Mutations in a helical minibinder against a Mesorhizobium DUF4087 domain

The binder covered a surface of the DUF4087 domain-containing protein from Mesorhizobium that was made mostly of loops, with a few helical residues and a tryptophan from a strand. Glycines and prolines lay among acidic and polar side chains there, and several backbone groups were exposed. All structures and binding changes described here were computed, and none was measured in the laboratory.

Target sequence: MENRCGWLANPTPGNWWLTDKDATWVLAAQGGAEATGMDKLPDFNPKQYVKSNGNYGYGCACVKLTTDPATKTVKSVTGGKTLPLVTCRKDKSLPSESKL

Starting binder sequence: LSEEFQRLFAAAQQEVDRLFDPLFEKLDNGEEVDESDIEAVREEMARVFERLLERAGGDPERRKFILQEFRRHQRWFDRQVRVRLRARRKRLA

Computed backbone of the complex, before any changes:
């Protein structure tokens, strides 16, 4: 069980990833697999979500999950919480939003 | 999947996004939205994916992709409606 914090992005309904200090972790790939427990991902308040692609985009979150480190994929999601955008924006270990 | 199919799918996604926009704008602006308005959008989205399935013919790989993406879009839509309704209730409280 891991708790990873960073940019949680969904540029489409079928693509989800979490970028933290260690890696970009794939939760779902369009046309491919997705983690179990996707319905347990935190719901962003509209003010905590940046619409970078129409109605889709990203926010700042911590996610409780299990990973496959060799493939940088998420196996399961058991929970999470949203964070203020400034938390990820001020975190120098994370990529800038323009790279999301 | 072929480049032609990818373009068809991208067009379907754009159509679905256009279905979402008026509903989400109403929800975000605090306008009254009933369950029939939400269901109408859900049904229109289903019709978009239904048409895409027809254009896939009998190709099982395309059909599997379309059905999988449809379920992911349904889940996403329901989440977005839930989030916006919850936020609206909080503003009114």
């Amino acid at each position: 069980m891991e708790n990873r914090c960073g940019w949680l992005a969904n540029p489409t309904p079928g693509n989800w990833w979490l970028t933290d200090k260690d890696a970009t972790w794939v939760l779902a790939a369009q046309g491919g697999a997705e983690a179990t427990g996707m319905d347990k991902l935190p719901d962003f308040n509209p003010k905590q979500y940046v619409k970078s692609n129409g109605n889709y985009g990203y926010g700042c979150a911590c996610v409780k999950l299990t990973t496959d480190p060799a493939t940088k994929t998420v196996k399961s999601v058991t929970g999470g919480k949203t964070l203020p955008l400034v938390t990820c924006r001020k975190d120098k270990s994370l990529p800038s939003e323009s790279k999301l | 999947l072929s480049e032609e199919f990818q373009r068809l799918f991208a067009a379907a996604q754009q159509e679905v996004d256009r279905l979402f926009d008026p509903l989400f704008e109403k929800l975000d602006n605090g306008e009254e939205v009933d369950e029939s308005d939400i269901e109408a959008v859900r049904e229109e989205m289903a019709r978009v994916f239904e048409r895409l399935l027809e254009r896939a013919g009998g190709d099982p790989e395309r059909r599997k992709f379309i059905l999988q993406e449809f379920r992911r879009h349904q889940r996403w839509f329901d989440r977005q409606v839930r989030v916006r309704l919850r936020a609206r209730r909080k503003r009114l409280a």

The 93-residue binder faced the target with helices 1 and 3. Helix 1 ran past target N55 and Y56, while helix 3 stretched from the target's Q30–G32 loop, across P13 and E34, to D43. A script chose the mutations, and each mutant was made from, and compared with, the best design so far.

With Q80L/V83I in place, the target was predicted to be engaged better than by the starting design. Both mutations lay toward the end of helix 3. Binder Q80 had made no lasting contact, whereas L80 grazed target N55. V83 had rested against target D43, and the longer I83 reached P46 as well. Elsewhere, binder Q13 and R72 gained contact with target T12 and P13, respectively, and the hydrogen bond from binder D17 moved from target Y56 to N55. Extra nonpolar contact may have helped, but neither mutation was tested alone. Both were carried forward.

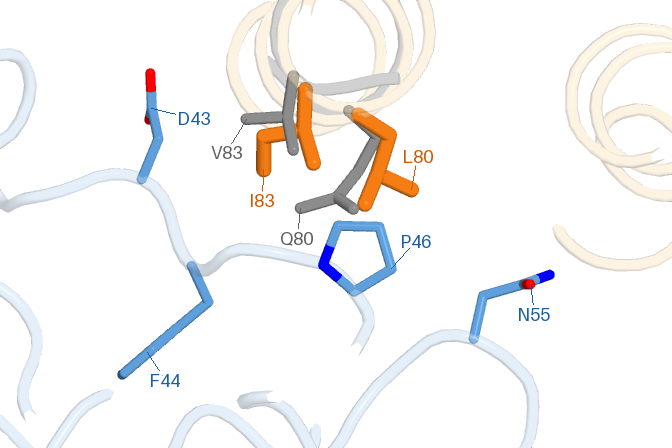
Close-up of Q80L/V83I with target D43, F44, P46 and N55, showing old side chains in gray, new ones in orange and target residues in blue. In every panel, a dashed line is a polar contact in that particular model; only those that persist from model to model count as bonds in the text.

For D17F/F65Y, the predicted result was a large setback. Binder D17, on helix 1, had hydrogen-bonded to target N55 and lain against N55 and Y56, while F65, on helix 3, had covered target Q30 and G31. The mutant could not be placed reliably on the target, so its contacts were unknown. Phenylalanine at position 17 would have added bulk and removed a hydrogen-bonding group, but this pair alone could not show which mutation mattered more.

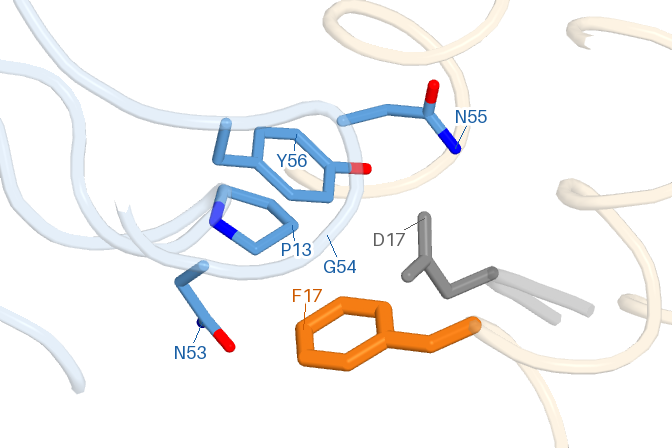
Close-up of D17F with target P13, N53, G54, N55 and Y56.

With R72N, modelled binding suffered greatly. From the middle of helix 3, binder R72 had formed a salt bridge with target E34, donated hydrogen bonds to the backbone of A29 and G32, and leaned on P13. N72 merely touched target P13 and G14. Asparagine probably lacked both the reach and the positive charge to serve the loop's carbonyls and the acidic side chain together. A new hydrogen bond from binder W76 to target N10 did not make up the difference.

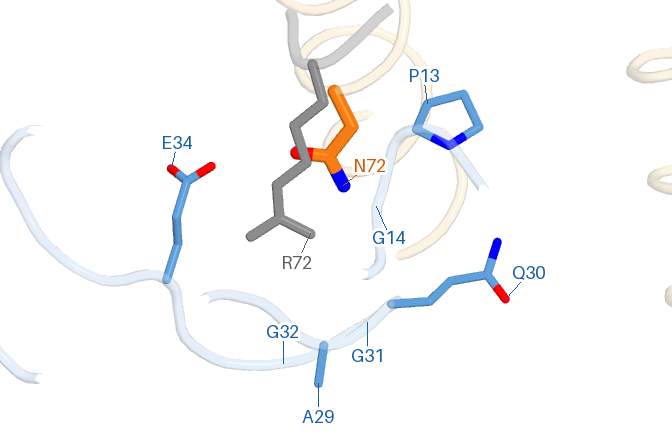
Close-up of R72N with target P13, G14, A29, Q30, G31, G32 and E34.

The E69S mutant was predicted to engage the target far less well than the best design so far. Binder E69, on helix 3, had lain along target Q30 and hydrogen-bonded to the backbone of G31. Serine kept neither interaction, presumably because it was too short to span the gap. Binder Q68 picked up a hydrogen bond to the G31 backbone, but this evidently was no substitute for the glutamate.

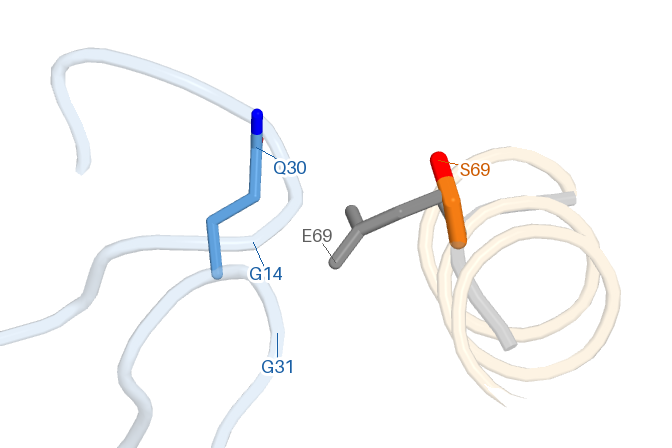
Close-up of E69S with target G14, Q30 and G31.

F65Y on its own amounted to a predicted setback. Like the phenylalanine, binder Y65 covered target Q30 and G31, and it added a hydrogen bond to Q30. However, binder Q13 lost touch with target T12, and I83 with P46. The local contacts did not explain the decline, although the hydroxyl may have shifted how the helix sat. The loss was smaller than with D17F/F65Y, suggesting that D17F had contributed to that earlier result.

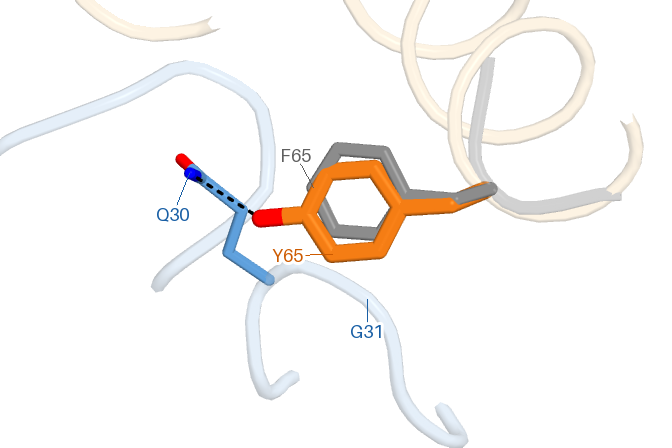
Close-up of F65Y with target Q30 and G31.

In the case of Q13L/Q68P, expected binding fell sharply. Binder Q13, on helix 1, had touched target T12 and hydrogen-bonded to Q30, and Q68, on helix 3, had hydrogen-bonded to the backbone of target G32. No trustworthy arrangement of the complex emerged. Neither new side chain could form such bonds, and proline tends to disrupt a helix, so either mutation could have been responsible.

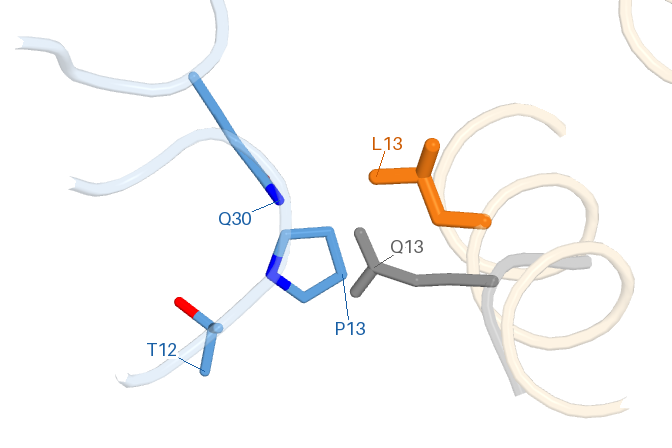
Close-up of Q13L with target T12, P13 and Q30.

With Q13H/F20S in place, computed engagement was far poorer than that of the best design so far. Both positions were on helix 1, where Q13 met target T12 and Q30, and F20 only brushed target N55 and Y56. The binding geometry again became uncertain. Histidine might not have reproduced the glutamine's hydrogen bond, and the loss of a large hydrophobic side chain at position 20 might have loosened the binder's own fold. These possibilities were not separated.

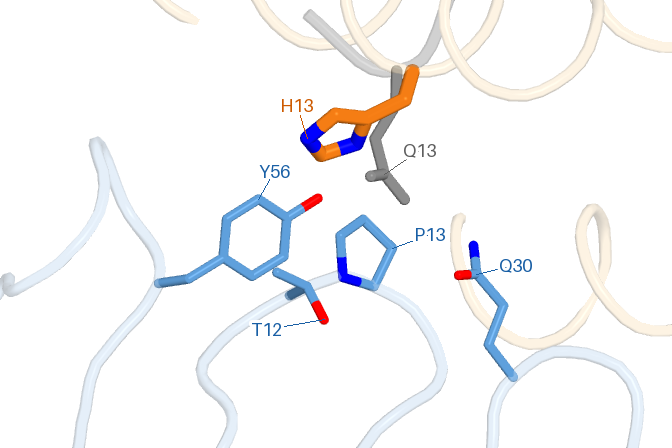
Close-up of Q13H with target T12, P13, Q30 and Y56.

The prediction for R75N was a setback. Binder R75, on helix 3, had formed a salt bridge with target E34, whereas N75 had no persistent partner on the target. Binder R72 also lay less closely against E34, and the Q13 and I83 contacts with target T12 and P46 disappeared, although binder R84 now reached P46. With changes spread so widely, the decline could not be assigned to the salt bridge alone.

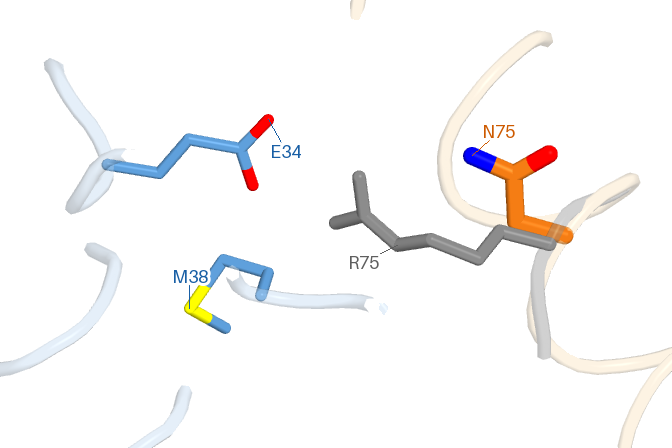
Close-up of R75N with target E34 and M38.

As for Q68D, binding was predicted to suffer. The hydrogen bond from binder Q68 to the backbone of target G32 was lost, and D68 made no regular contact in its place. The contacts of binder Q13 with target T12 and of I83 with P46 also lapsed. A short, negatively charged side chain was plausibly a poor match for a glycine-rich loop with exposed carbonyls and the acidic E34 nearby.

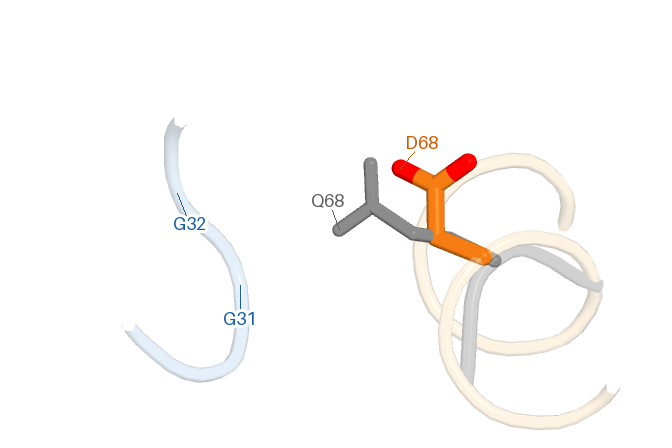
Close-up of Q68D with target G31 and G32.

Carrying D17V, the binder was expected to engage the target far less well. The aspartate had hydrogen-bonded to target N55 and nestled against N55 and Y56, and with valine no dependable complex was obtained. Because this mutation was made alone, it showed that position 17 was sensitive. Together with the D17F result, it suggested that this part of the target favored a small polar hydrogen-bond acceptor over a hydrophobic group.

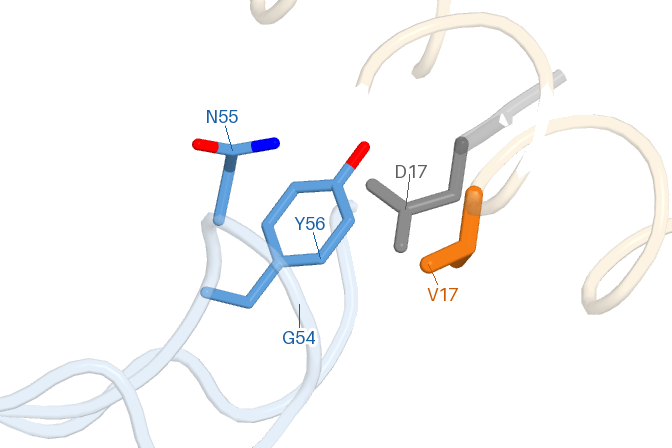
Close-up of D17V with target G54, N55 and Y56.

R82Y was computed to be a large setback. Binder R82, late in helix 3, had formed a salt bridge with target D43, and the mutant's position on the target was left unresolved. Tyrosine removed a positive charge next to that aspartate and introduced a rigid ring. Either change may have mattered, but there were no reliable new contacts from which to judge.

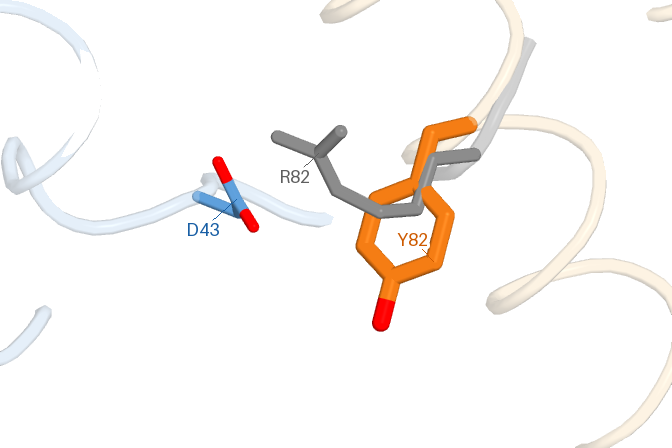
Close-up of R82Y with target D43.

With Q68I, modelled binding improved. Binder I68 gave up the glutamine's hydrogen bond to the backbone of target G32 and settled against G31 instead. The neighboring E69 also came to rest on G31, and binder R79 hydrogen-bonded to the backbone of target M38. Glycine leaves the main chain open to close approach, which probably suited a nonpolar side chain. Since aspartate and isoleucine both lost the G32 bond with opposite outcomes, the nature of the replacement seemed to matter more than that bond. Q68I was carried forward.

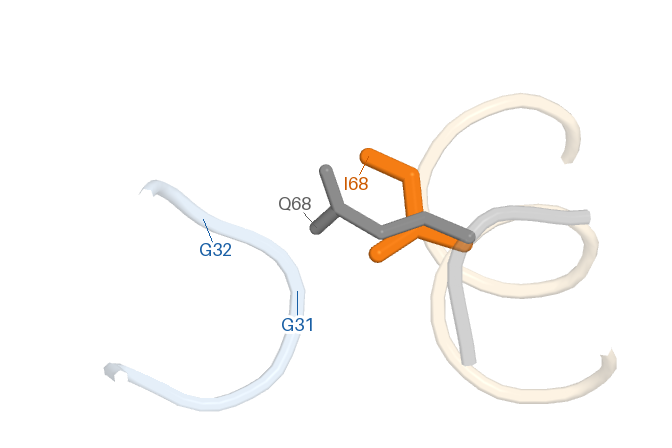
Close-up of Q68I with target G31 and G32.

With F20L/F65A in place, the target was predicted to be engaged far less well than by the best design so far. Binder F20 had been at the fringe of target N55 and Y56, and F65 had lain over target Q30 and G31. The mutant had no well-defined placement. Alanine would have removed the ring covering that loop, a plausible cause, but an effect of F20L could not be excluded.

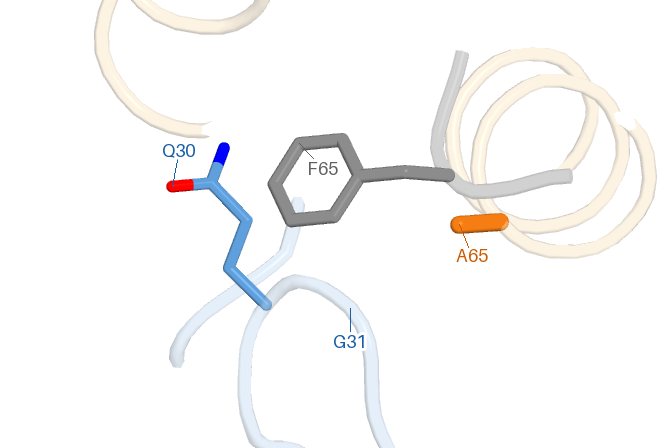
Close-up of F65A with target Q30 and G31.

For R75H, the predicted result was an improvement. The salt bridge from binder R75 to target E34 was lost, and H75 formed no stable contact with the target. Further along, binder D28 on helix 1 gained a salt bridge with target K51 and a contact with P46, while binder R84 no longer sat close to the like-charged K51. The hydrogen bond from binder R79 moved from the backbone of target M38 to that of D39. The benefit therefore appeared indirect, perhaps arising from a small change in seating. R75N had lost the same salt bridge and fared worse, albeit before Q68I was present, and the contacts at position 75 did not explain the difference. R75H was carried forward.

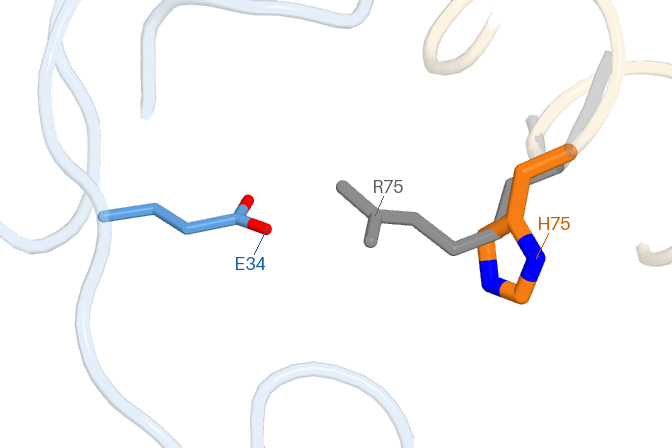
Close-up of R75H with target E34.

On introducing R79K, computed binding suffered. Binder R79, on helix 3, had combined a salt bridge to target D43 with hydrogen bonds to the backbone of D39 and L41, and had also lain against D39. Lysine retained only the salt bridge. Binder D28 and R84 lost contact with target P46, and R84 gave up a hydrogen bond to the F44 backbone and moved back toward K51. Charge alone thus seemed insufficient, probably because the broad guanidinium group of arginine can address several acceptors at once.

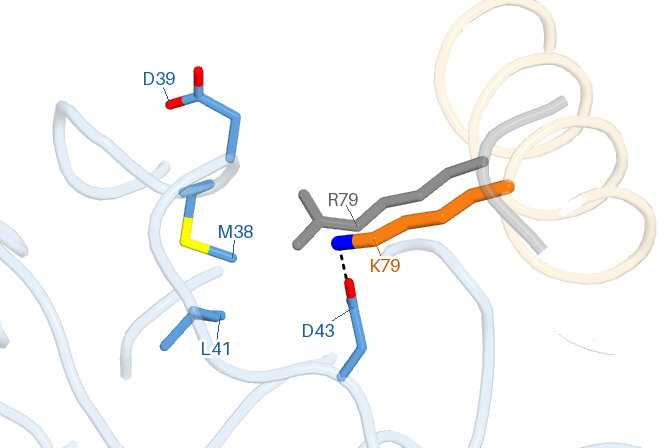
Close-up of R79K with target M38, D39, L41 and D43.

The F65N mutant was expected to engage the target far less well than the best design so far. Without the phenylalanine over target Q30 and G31, no credible binding arrangement was found. A small polar side chain presumably could not replace a flat hydrophobic face on this loop. That reading fitted the large loss with F20L/F65A and the milder one with F65Y, which kept the ring but made it more polar.

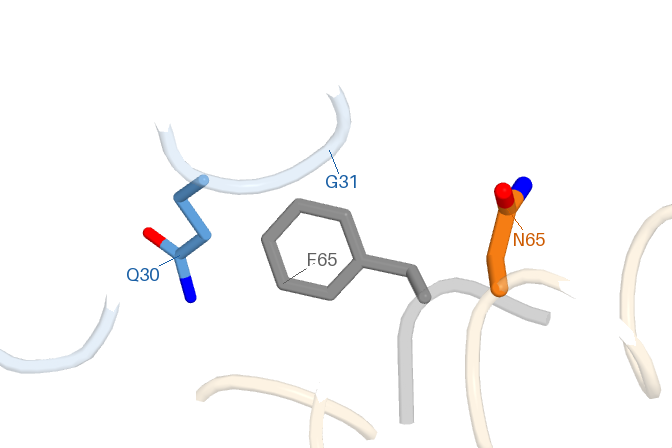
Close-up of F65N with target Q30 and G31.

F24K/R72H amounted to a large predicted setback. Binder F24, on helix 1, had rested on target N55, and R72 had linked target P13, A29, G32 and E34. The mutant could not be positioned with any certainty. Histidine is shorter than arginine and mostly uncharged, so the earlier R72N result made position 72 a likely contributor, but the effect of F24K was not isolated.

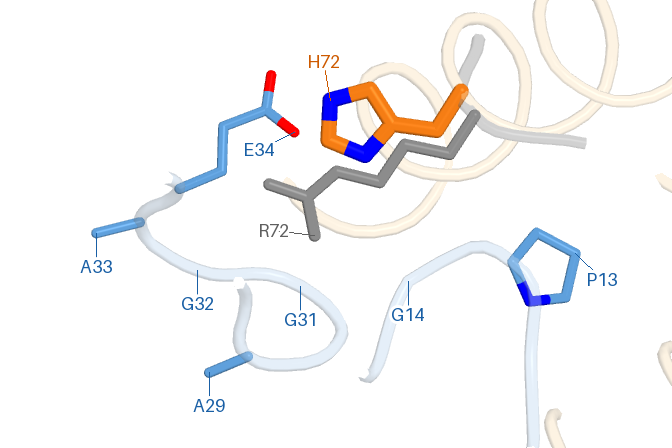
Close-up of R72H, with the mutant laid onto the earlier design's pose, beside target P13, G14, A29, G31, G32, A33 and E34.

The best design overall carried Q68I/R75H/Q80L/V83I. It was predicted to bind far better than the starting design, and its interface was modelled with confidence.

Final binder sequence: LSEEFQRLFAAAQQEVDRLFDPLFEKLDNGEEVDESDIEAVREEMARVFERLLERAGGDPERRKFILIEFRRHQHWFDRLVRIRLRARRKRLA

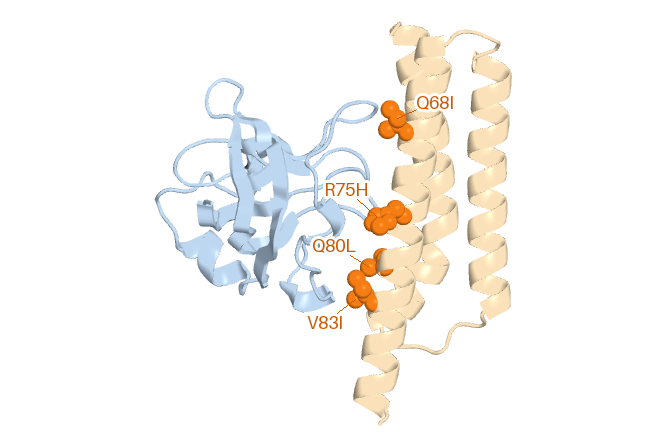
The whole final complex, with the target in pale blue, the binder in pale orange and the side chains that differ from the start as orange spheres.

Taken together, the predictions favored a binder that covered the target's Q30–G32 loop with phenylalanine at position 65 and isoleucine at 68, and reached its backbone with glutamate at 69. They favored arginine at binder positions 72 and 79, where each paired with an acidic target residue (E34 and D43, respectively) while also bonding to the backbone. Arginine was preferred to tyrosine at 82 as well, although its salt bridge was not evident in the final complex. On helix 1, aspartate at 17 suited target N55 and Y56, and D28 paired with target K51. Histidine was favored at 75, apparently indirectly, and L80 and I83 were supported only as a pair. Binder W76, lying against target N10, P13, W16 and Y56, was central to the modelled interface but was never varied, and Q13, F20 and F24 were changed only alongside other residues. The predictions argued against shorter side chains at 69, 72 and 79, hydrophobic ones at 17, small or more polar ones at 65, aspartate at 68 and asparagine at 75.